# Changing an antibody against an S24 family peptidase

Target, an S24 family peptidase from Rhodocytophaga: MKANLIYSDEQVIFITNDTAMMPQLMPGSMLAGQYIETYSWTSQCNGVYAIILDSGLVLIRRIKENELLNKGLLKLHSDNPSHEPQTIMADDIHSMYSIDEILKQAVI

Starting antibody Fv, with heavy and light chains each numbered sequentially: VH: EVKLVESGGGLVQPGGSRKLSCAASGFTFSDYSMAWVRQAPGKGPEWVAFINWDGGLTYYADTVTGRFTISRENAKNTLYLEMSSLRSEDTAMYYCARDLSRRKLSLRIAYWGQGTSVTVSS VL: DVVMTQTPLSLPVSLGDQASISCRSSQSLDEEQTSRVIHWYLQKPGQSPKLLIYKLSNRFSGVPDRFSGSGSGTDFTLKISRVEAEDLGVYFCSQSNFLYQTFGGGTKLEIK

In silico complex, binder last:
Amino acid sequence: MKANLIYSDEQVIFITNDTAMMPQLMPGSMLAGQYIETYSWTSQCNGVYAIILDSGLVLIRRIKENELLNKGLLKLHSDNPSHEPQTIMADDIHSMYSIDEILKQAVI
Amino acid sequence: EVKLVESGGGLVQPGGSRKLSCAASGFTFSDYSMAWVRQAPGKGPEWVAFINWDGGLTYYADTVTGRFTISRENAKNTLYLEMSSLRSEDTAMYYCARDLSRRKLSLRIAYWGQGTSVTVSS
Amino acid sequence: DVVMTQTPLSLPVSLGDQASISCRSSQSLDEEQTSRVIHWYLQKPGQSPKLLIYKLSNRFSGVPDRFSGSGSGTDFTLKISRVEAEDLGVYFCSQSNFLYQTFGGGTKLEIK
């Protein structure tokens, strides 16, 4: 499942389409993401990120500890407690964006 | 055809320096991460250094950190390894190596050059 | 650090035999990791290593189907169903770990 992407000034706009980041991010919310250069992937933590996989799947998740350098793994956490953490291999990652702001919060 | 040709090896005294070069052809060099791997006689290969496709990320084996520098010139399709403070345990065949996948950080070496020999001996 | 241990060190065979080469990682891997990080290389005499199997069981371009890789946890196996003269040489297993790889010490496949 692919998110819609809108490009502007090295920012990308993501539209959430699942419940993994509820209650803070409802499905349909618009988020601004900043591209992360590959040399910075190993230092990303304590924030919300859009991770684009080679399959085209976009995951909007929290990184708490970054284990890329030590284990080649990235553990993605959901703010919604009913969603379990998800481990992805570095090999599956196409690109990363840091989520800098909420442009539009979806209304219930 | 992917082709990697190393040069710059030879006999060097302990404490000396060498700069190895690897000429790449048959693929878009700037799309691939590269590595140097060495192999002492009768031993398995040992990864030495990594550099990503644009040169922005480098990583080194603990055994060479601070003494070796990997670099690349994408405009010249050339990979380099600068070696300093050489020791007898650095004696090996040194291979230029290309990653399997376009623009992926997960190193999986798919292509190796023919190697260039470095002998550190007094 | 990950250590890859290969057995046997030398494997004498007759042409046409089945051959089996073992590799053990000092790090236990789950099934997802195993399918991504284990690779095999062949180094013929006087040549550099060549990729044979990547990601546990995938044959690289031009590799005959008599080669197969398998394993889980810490134990991995390369099988050659019918050894041919061109298969002789030293086989290395490898584990990738993001920006680097570790290699086994090798298994020499040779004629009895």

Every structure here is computed, and every outcome comes from comparing predictions rather than measurements.

## 1. Light R36Y

Q: The starting design is the first template. Its light R36, in CDR-L1, lies against target M89 and forms a salt bridge with target D92. What does R36Y do?

A: Predicted affinity holds steady, and the template keeps arginine. Tyrosine contacts target M89, D91 and D92 and hydrogen-bonds to D92, which may make up for the lost salt bridge.

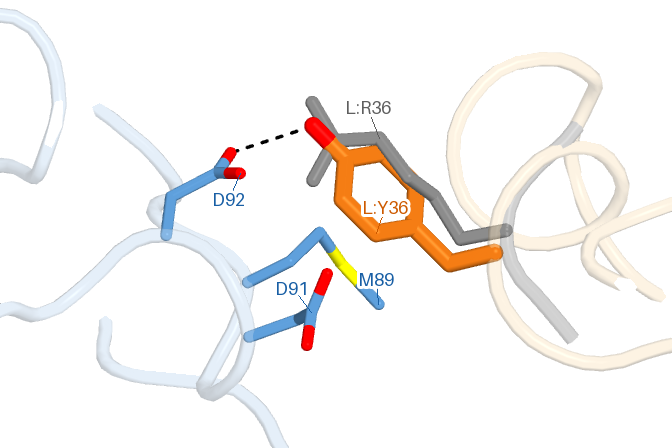
Light R36Y beside target M89, D91 and D92, with the old side chain gray, the new one orange and target residues blue. Each close-up shows one of several predicted models, with close polar atoms joined by dashes; the text counts only contacts that most of the models share.

## 2. Light F98N

Q: Light F98, in CDR-L3, nestles among target T42, L68, L69, G72 and A90. How does F98N, bringing a small polar amide, fare?

A: Predicted affinity falls, so phenylalanine stays. The variant has no reliable modelled arrangement to inspect, but asparagine plausibly gives up the ring's nonpolar contact without offering anything in return.

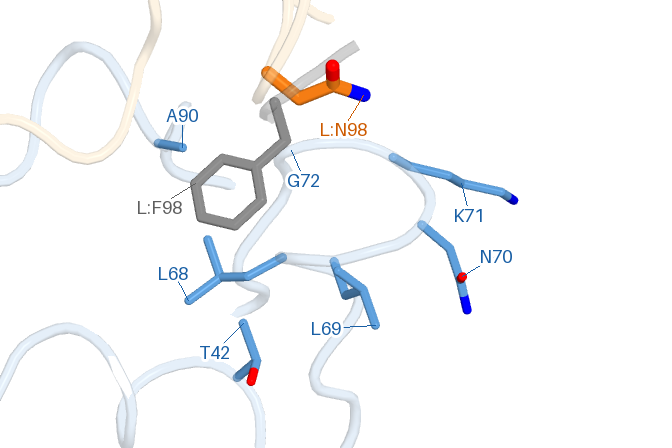
Light F98N with target T42, L68 to G72, and A90.

## 3. Heavy L105G

Q: Heavy L105, in CDR-H3, rests against target T38 and W41. What happens when L105G removes its side chain?

A: Predicted affinity is about the same, and the template is kept. Glycine only grazes target T38, so the leucine's packing seems to contribute little in this template.

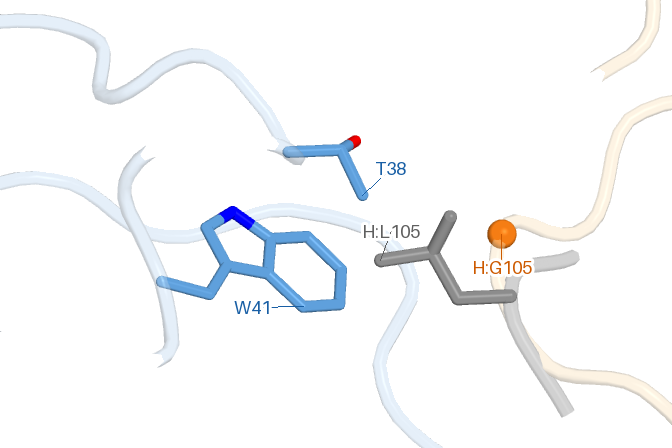
Heavy L105G with target T38 and W41.

## 4. Heavy N52R

Q: Heavy N52, in CDR-H2, just brushes target T38. What follows from N52R, with its long, positively charged side chain?

A: The result is a predicted loss, and the change is dropped. The binding geometry is uncertain; arginine may be too long or too highly charged for this spot.

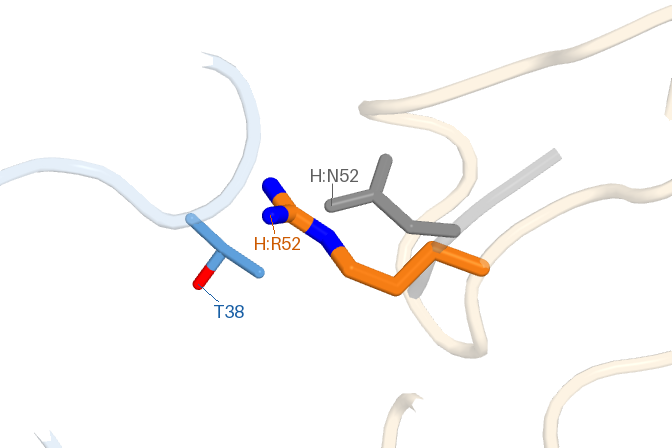
Heavy N52R next to target T38.

## 5. Heavy L57I

Q: Heavy L57, also in CDR-H2, leans on target Y39. Does L57I, a swap between isomers, make a difference?

A: Predicted affinity decreases, and leucine remains. No dependable placement emerges for this variant. Since both residues are hydrophobic and equal in size, shape is the likely issue: isoleucine branches closer to the backbone.

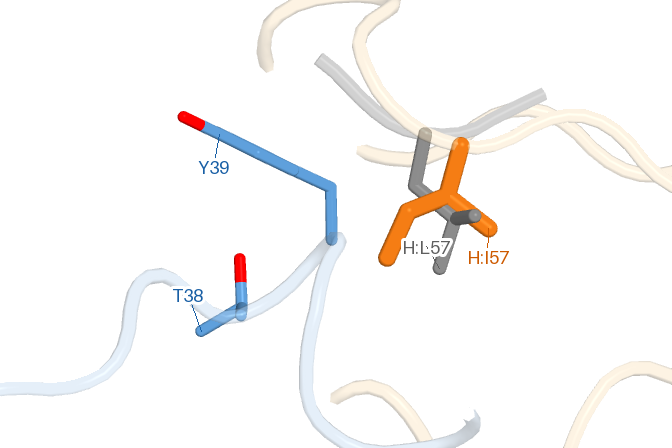
Heavy L57I with target T38 and Y39.

## 6. Light F98E

Q: Light F98E puts a carboxylate where the ring meets target T42, L68, L69, G72 and A90. What is the effect?

A: Predicted affinity falls, leaving the template as it is. The new contacts cannot be assigned with confidence, though a charge would probably be costly to bury against this largely nonpolar patch.

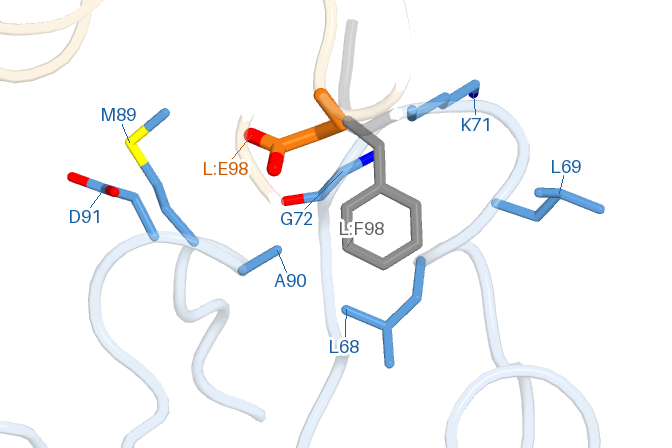
Light F98E with target L68, L69, K71, G72 and M89 to D91.

## 7. Light R36Q

Q: Light R36 touches target M89 and pairs with target D92. How does the neutral glutamine of R36Q compare?

A: Predicted affinity is essentially unchanged, and arginine is retained. Glutamine keeps the contact with target M89 but has no salt bridge. Together with R36Y, this suggests that the positive charge is dispensable here.

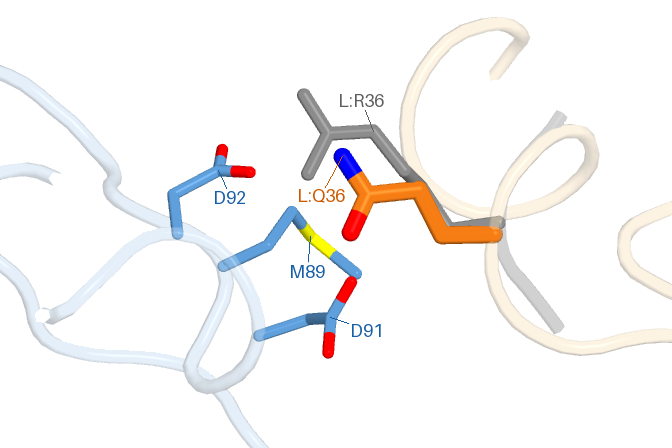
Light R36Q with target M89, D91 and D92.

## 8. Heavy R108D

Q: Heavy R108, in CDR-H3, forms a salt bridge with target D91. What does reversing the charge with R108D do?

A: Predicted affinity stays level, and the change is not adopted. The aspartate sits near target D91, where the like charges should repel, so the contacts do not explain this result.

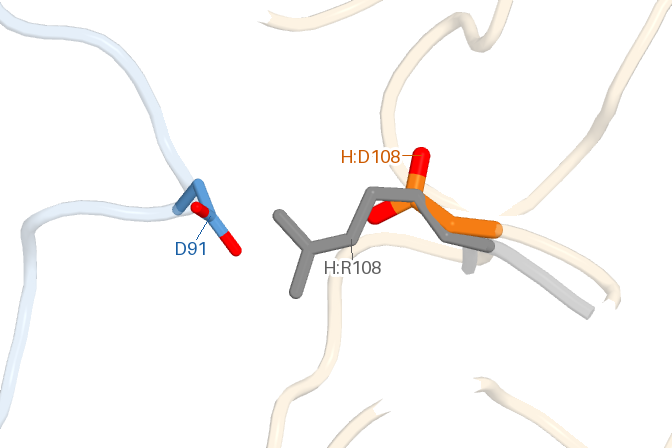
Heavy R108D beside target D91.

## 9. Light N97D

Q: Light N97, in CDR-L3, makes faint contact with target K71 and G72. N97D keeps its shape and adds a negative charge. How does the variant fare?

A: It shows a predicted loss and is set aside. Although target K71 offers an opposite charge nearby, the modelled arrangement is too uncertain to show any pairing or to explain the loss.

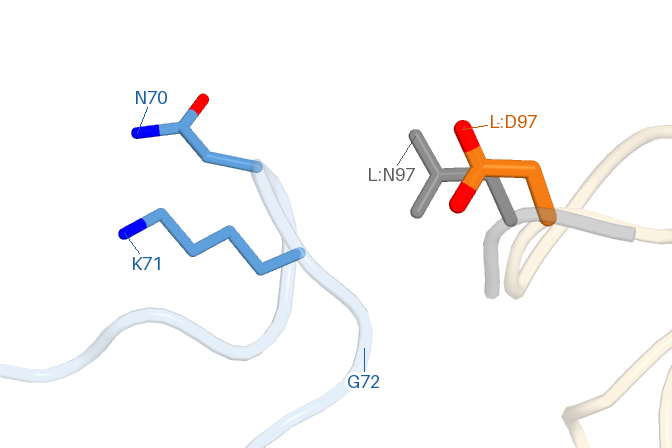
Light N97D with target N70, K71 and G72.

## 10. Heavy K104N

Q: Heavy K104, in CDR-H3, forms a salt bridge with target D54 and hydrogen-bonds to the backbone of target D91 and I93. What comes of K104N?

A: Predicted affinity decreases, so lysine is kept. The variant cannot be placed reliably, but a short, neutral asparagine cannot form the salt bridge and probably fails to reach the same backbone groups.

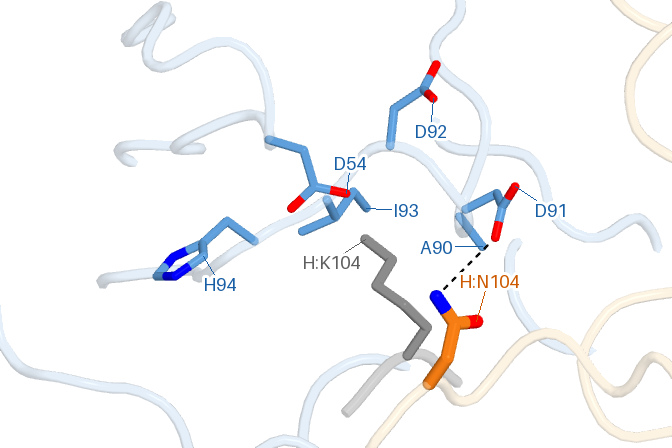
Heavy K104N with target D54 and A90 to H94.

## 11. Light N97S

Q: Light N97 lies at the fringe of target K71 and G72. What does N97S, with its smaller, neutral side chain, bring?

A: Predicted affinity rises, and this variant becomes the template. Serine lightly skims target L69, N70, K71 and G72. Such faint contacts do not clearly explain the gain, though a smaller residue may let the loop settle more comfortably than asparagine or aspartate does.

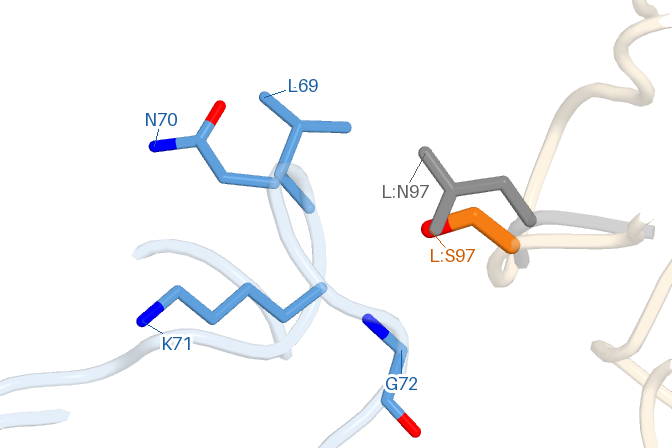
Light N97S with target L69, N70, K71 and G72.

## 12. Light F98G

Q: In the template carrying light S97, light F98 presses against target T42, L68 and A90. What happens when F98G removes the side chain?

A: The predicted gain is large, and the change is carried forward. Glycine itself only grazes target L68 to G72, but other residues engage. Light L99 forms a backbone-to-backbone hydrogen bond with target L69, light Y100 meets target N70, and heavy Y59 hydrogen-bonds to that same asparagine. Meanwhile, heavy S106 leaves target D91 and light Q33 leaves target M89.

Glycine's minimal size or backbone freedom probably lets the loop fit closely along the target, in a way that asparagine and glutamate may not allow. Those variants lack light S97, however, so the comparison is imperfect.

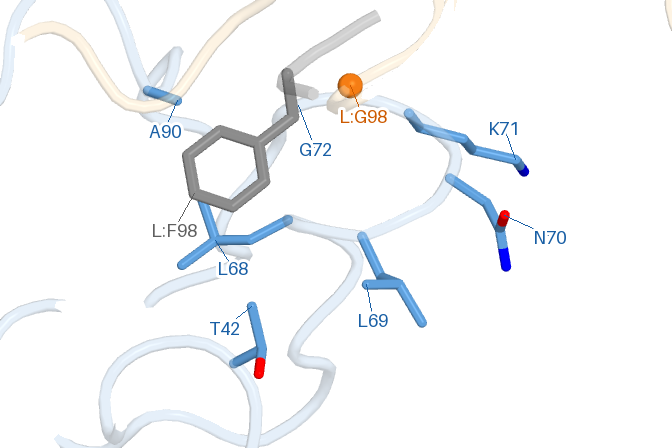
Light F98G with target T42, L68 to G72, and A90.

## 13. Heavy L57M

Q: With light N97S/F98G in place, heavy L57 still sits against target Y39. How does the longer, unbranched side chain of L57M do?

A: Predicted affinity falls, and leucine stays. Methionine also contacts target Y39, and light Q33 picks up target L73, so the contacts alone do not account for the loss. Taken with L57I, it suggests a preference for leucine's particular shape.

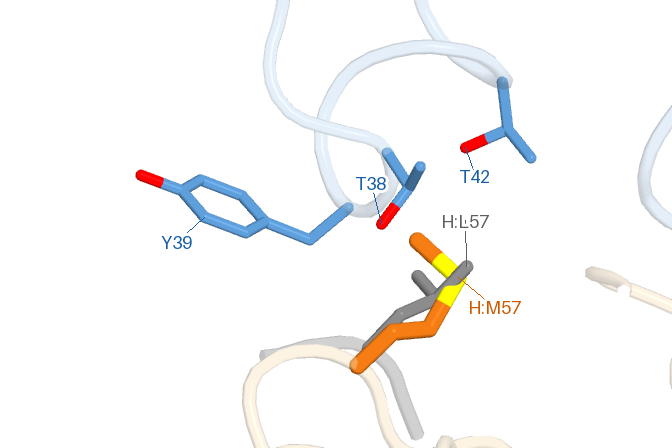
Heavy L57M with target T38, Y39 and T42.

## 14. Heavy Y59T

Q: Heavy Y59, in CDR-H2, lies on target L69 and hydrogen-bonds to target N70. Y59T offers a hydroxyl on a shorter side chain. What is the outcome?

A: A predicted loss follows, and the template keeps tyrosine. Threonine scarcely reaches target L69 and loses the hydrogen bond. The ring probably serves both as a packing surface and as a spacer that positions the hydroxyl.

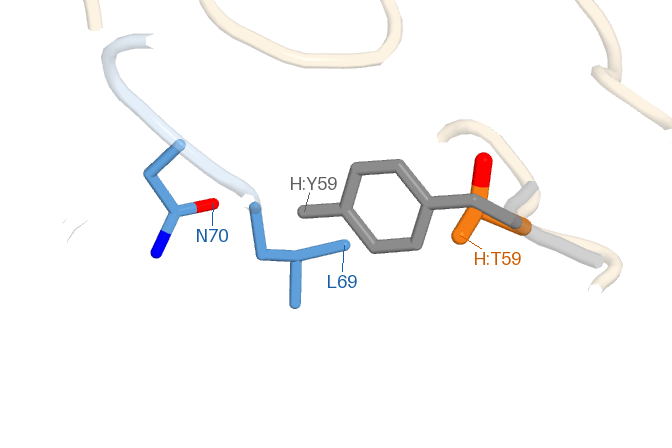
Heavy Y59T with target L69 and N70.

## 15. Light L99W

Q: Light L99, in CDR-L3, holds target L69 through packing and a hydrogen bond between their backbones. What does the larger side chain of L99W do?

A: Predicted affinity falls sharply, and the change is discarded. Tryptophan contacts target T42, L68 and L69, but the backbone bond to L69 disappears, and heavy Y59 and light Y100 lose their interactions with target N70. Heavy S106 gains contact with target D91 and a hydrogen bond to its backbone, apparently too little to compensate. The bulky ring likely pushes the loop out of its close fit.

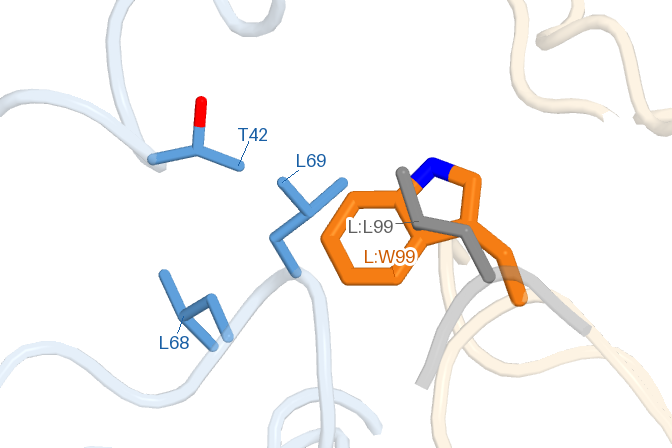
Light L99W with target T42, L68 and L69.

## 16. Heavy N52L

Q: In the current template, heavy N52 has no consistent contact with the target. How does N52L, nonpolar and similar in size, compare?

A: Predicted affinity increases, and the change joins the template. Leucine settles against target T38 and Y39, while heavy L105 gains contact with target L68. A medium-sized hydrophobic residue seems to suit this surface better than polar asparagine or long, charged arginine, although N52R comes from an earlier template.

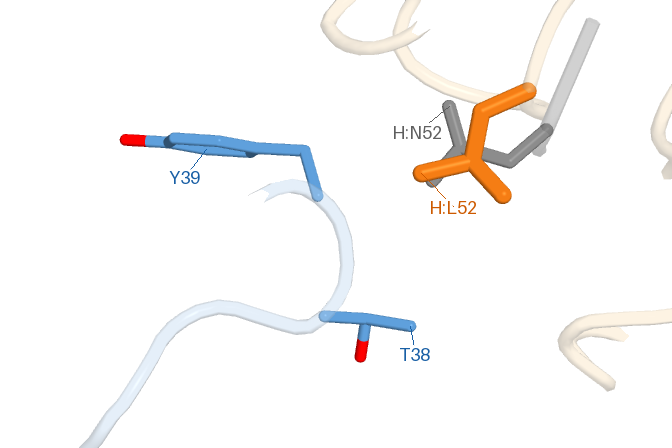
Heavy N52L with target T38 and Y39.

## 17. Light L99K

Q: In the template that now includes heavy L52, light L99 still rests on target L69 and bonds to its backbone. What does L99K do?

A: The predicted loss is large, so leucine remains. Lysine keeps both interactions with target L69 and adds a hydrogen bond to target N70, while light T34 gains contact with target L73. However, heavy Y59 loses its bond to target N70, and heavy L52 and L105 both lose their packing against target T38. Lysine may compete with the tyrosine and, like tryptophan, disturb the wider interface.

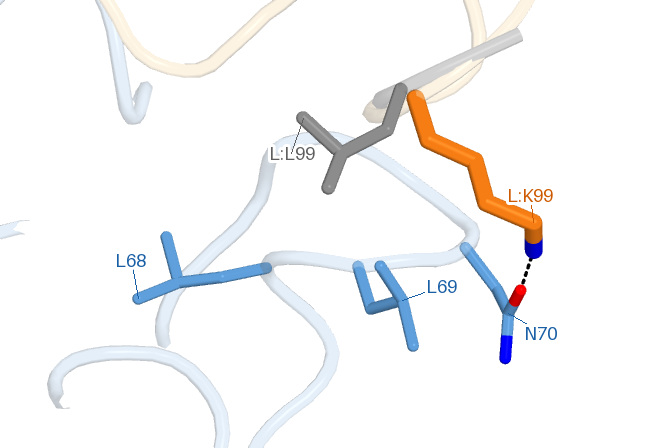
Light L99K with target L68, L69 and N70.

## What this target wants from a binder

The best design combines heavy N52L with light N97S/F98G, for a large predicted gain over the start: VH: EVKLVESGGGLVQPGGSRKLSCAASGFTFSDYSMAWVRQAPGKGPEWVAFILWDGGLTYYADTVTGRFTISRENAKNTLYLEMSSLRSEDTAMYYCARDLSRRKLSLRIAYWGQGTSVTVSS VL: DVVMTQTPLSLPVSLGDQASISCRSSQSLDEEQTSRVIHWYLQKPGQSPKLLIYKLSNRFSGVPDRFSGSGSGTDFTLKISRVEAEDLGVYFCSQSSGLYQTFGGGTKLEIK

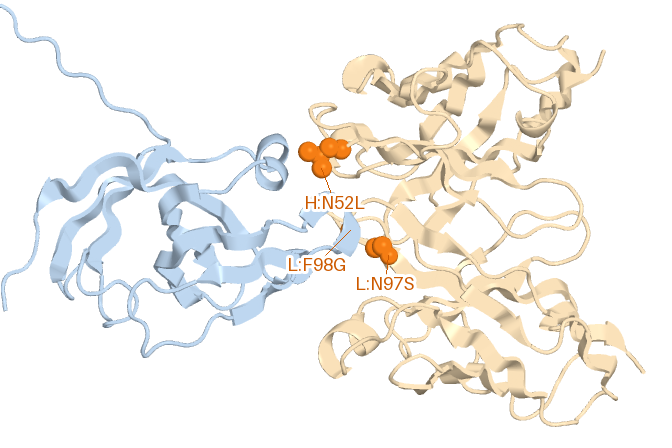
The whole final complex, with the target pale blue, the binder pale orange and side chains that differ from the start as orange spheres.

The predictions favor a close fit between CDR-L3 and target L69 and N70. That means a small, neutral serine at light 97, glycine at light 98 and leucine at light 99, with heavy Y59 reaching across to hydrogen-bond to target N70. Against target T38 and Y39, they favor leucine at heavy 52 and 57, and at heavy 57 even similar hydrophobic residues bring a predicted loss.

Among the charged positions tested, heavy 104 matters most, apparently needing a long, positive side chain to reach target D54 and the nearby backbone. The salt bridges of light R36 and heavy R108, like the side chain of heavy L105, appear dispensable, at least in the starting design.

The predictions disfavor arginine at heavy 52, acidic residues at light 97 and 98, asparagine at light 98, and shorter side chains at heavy 59 and 104. Above all, they argue against a bulky or positively charged residue at light 99, where new local contacts come at the expense of the surrounding fit.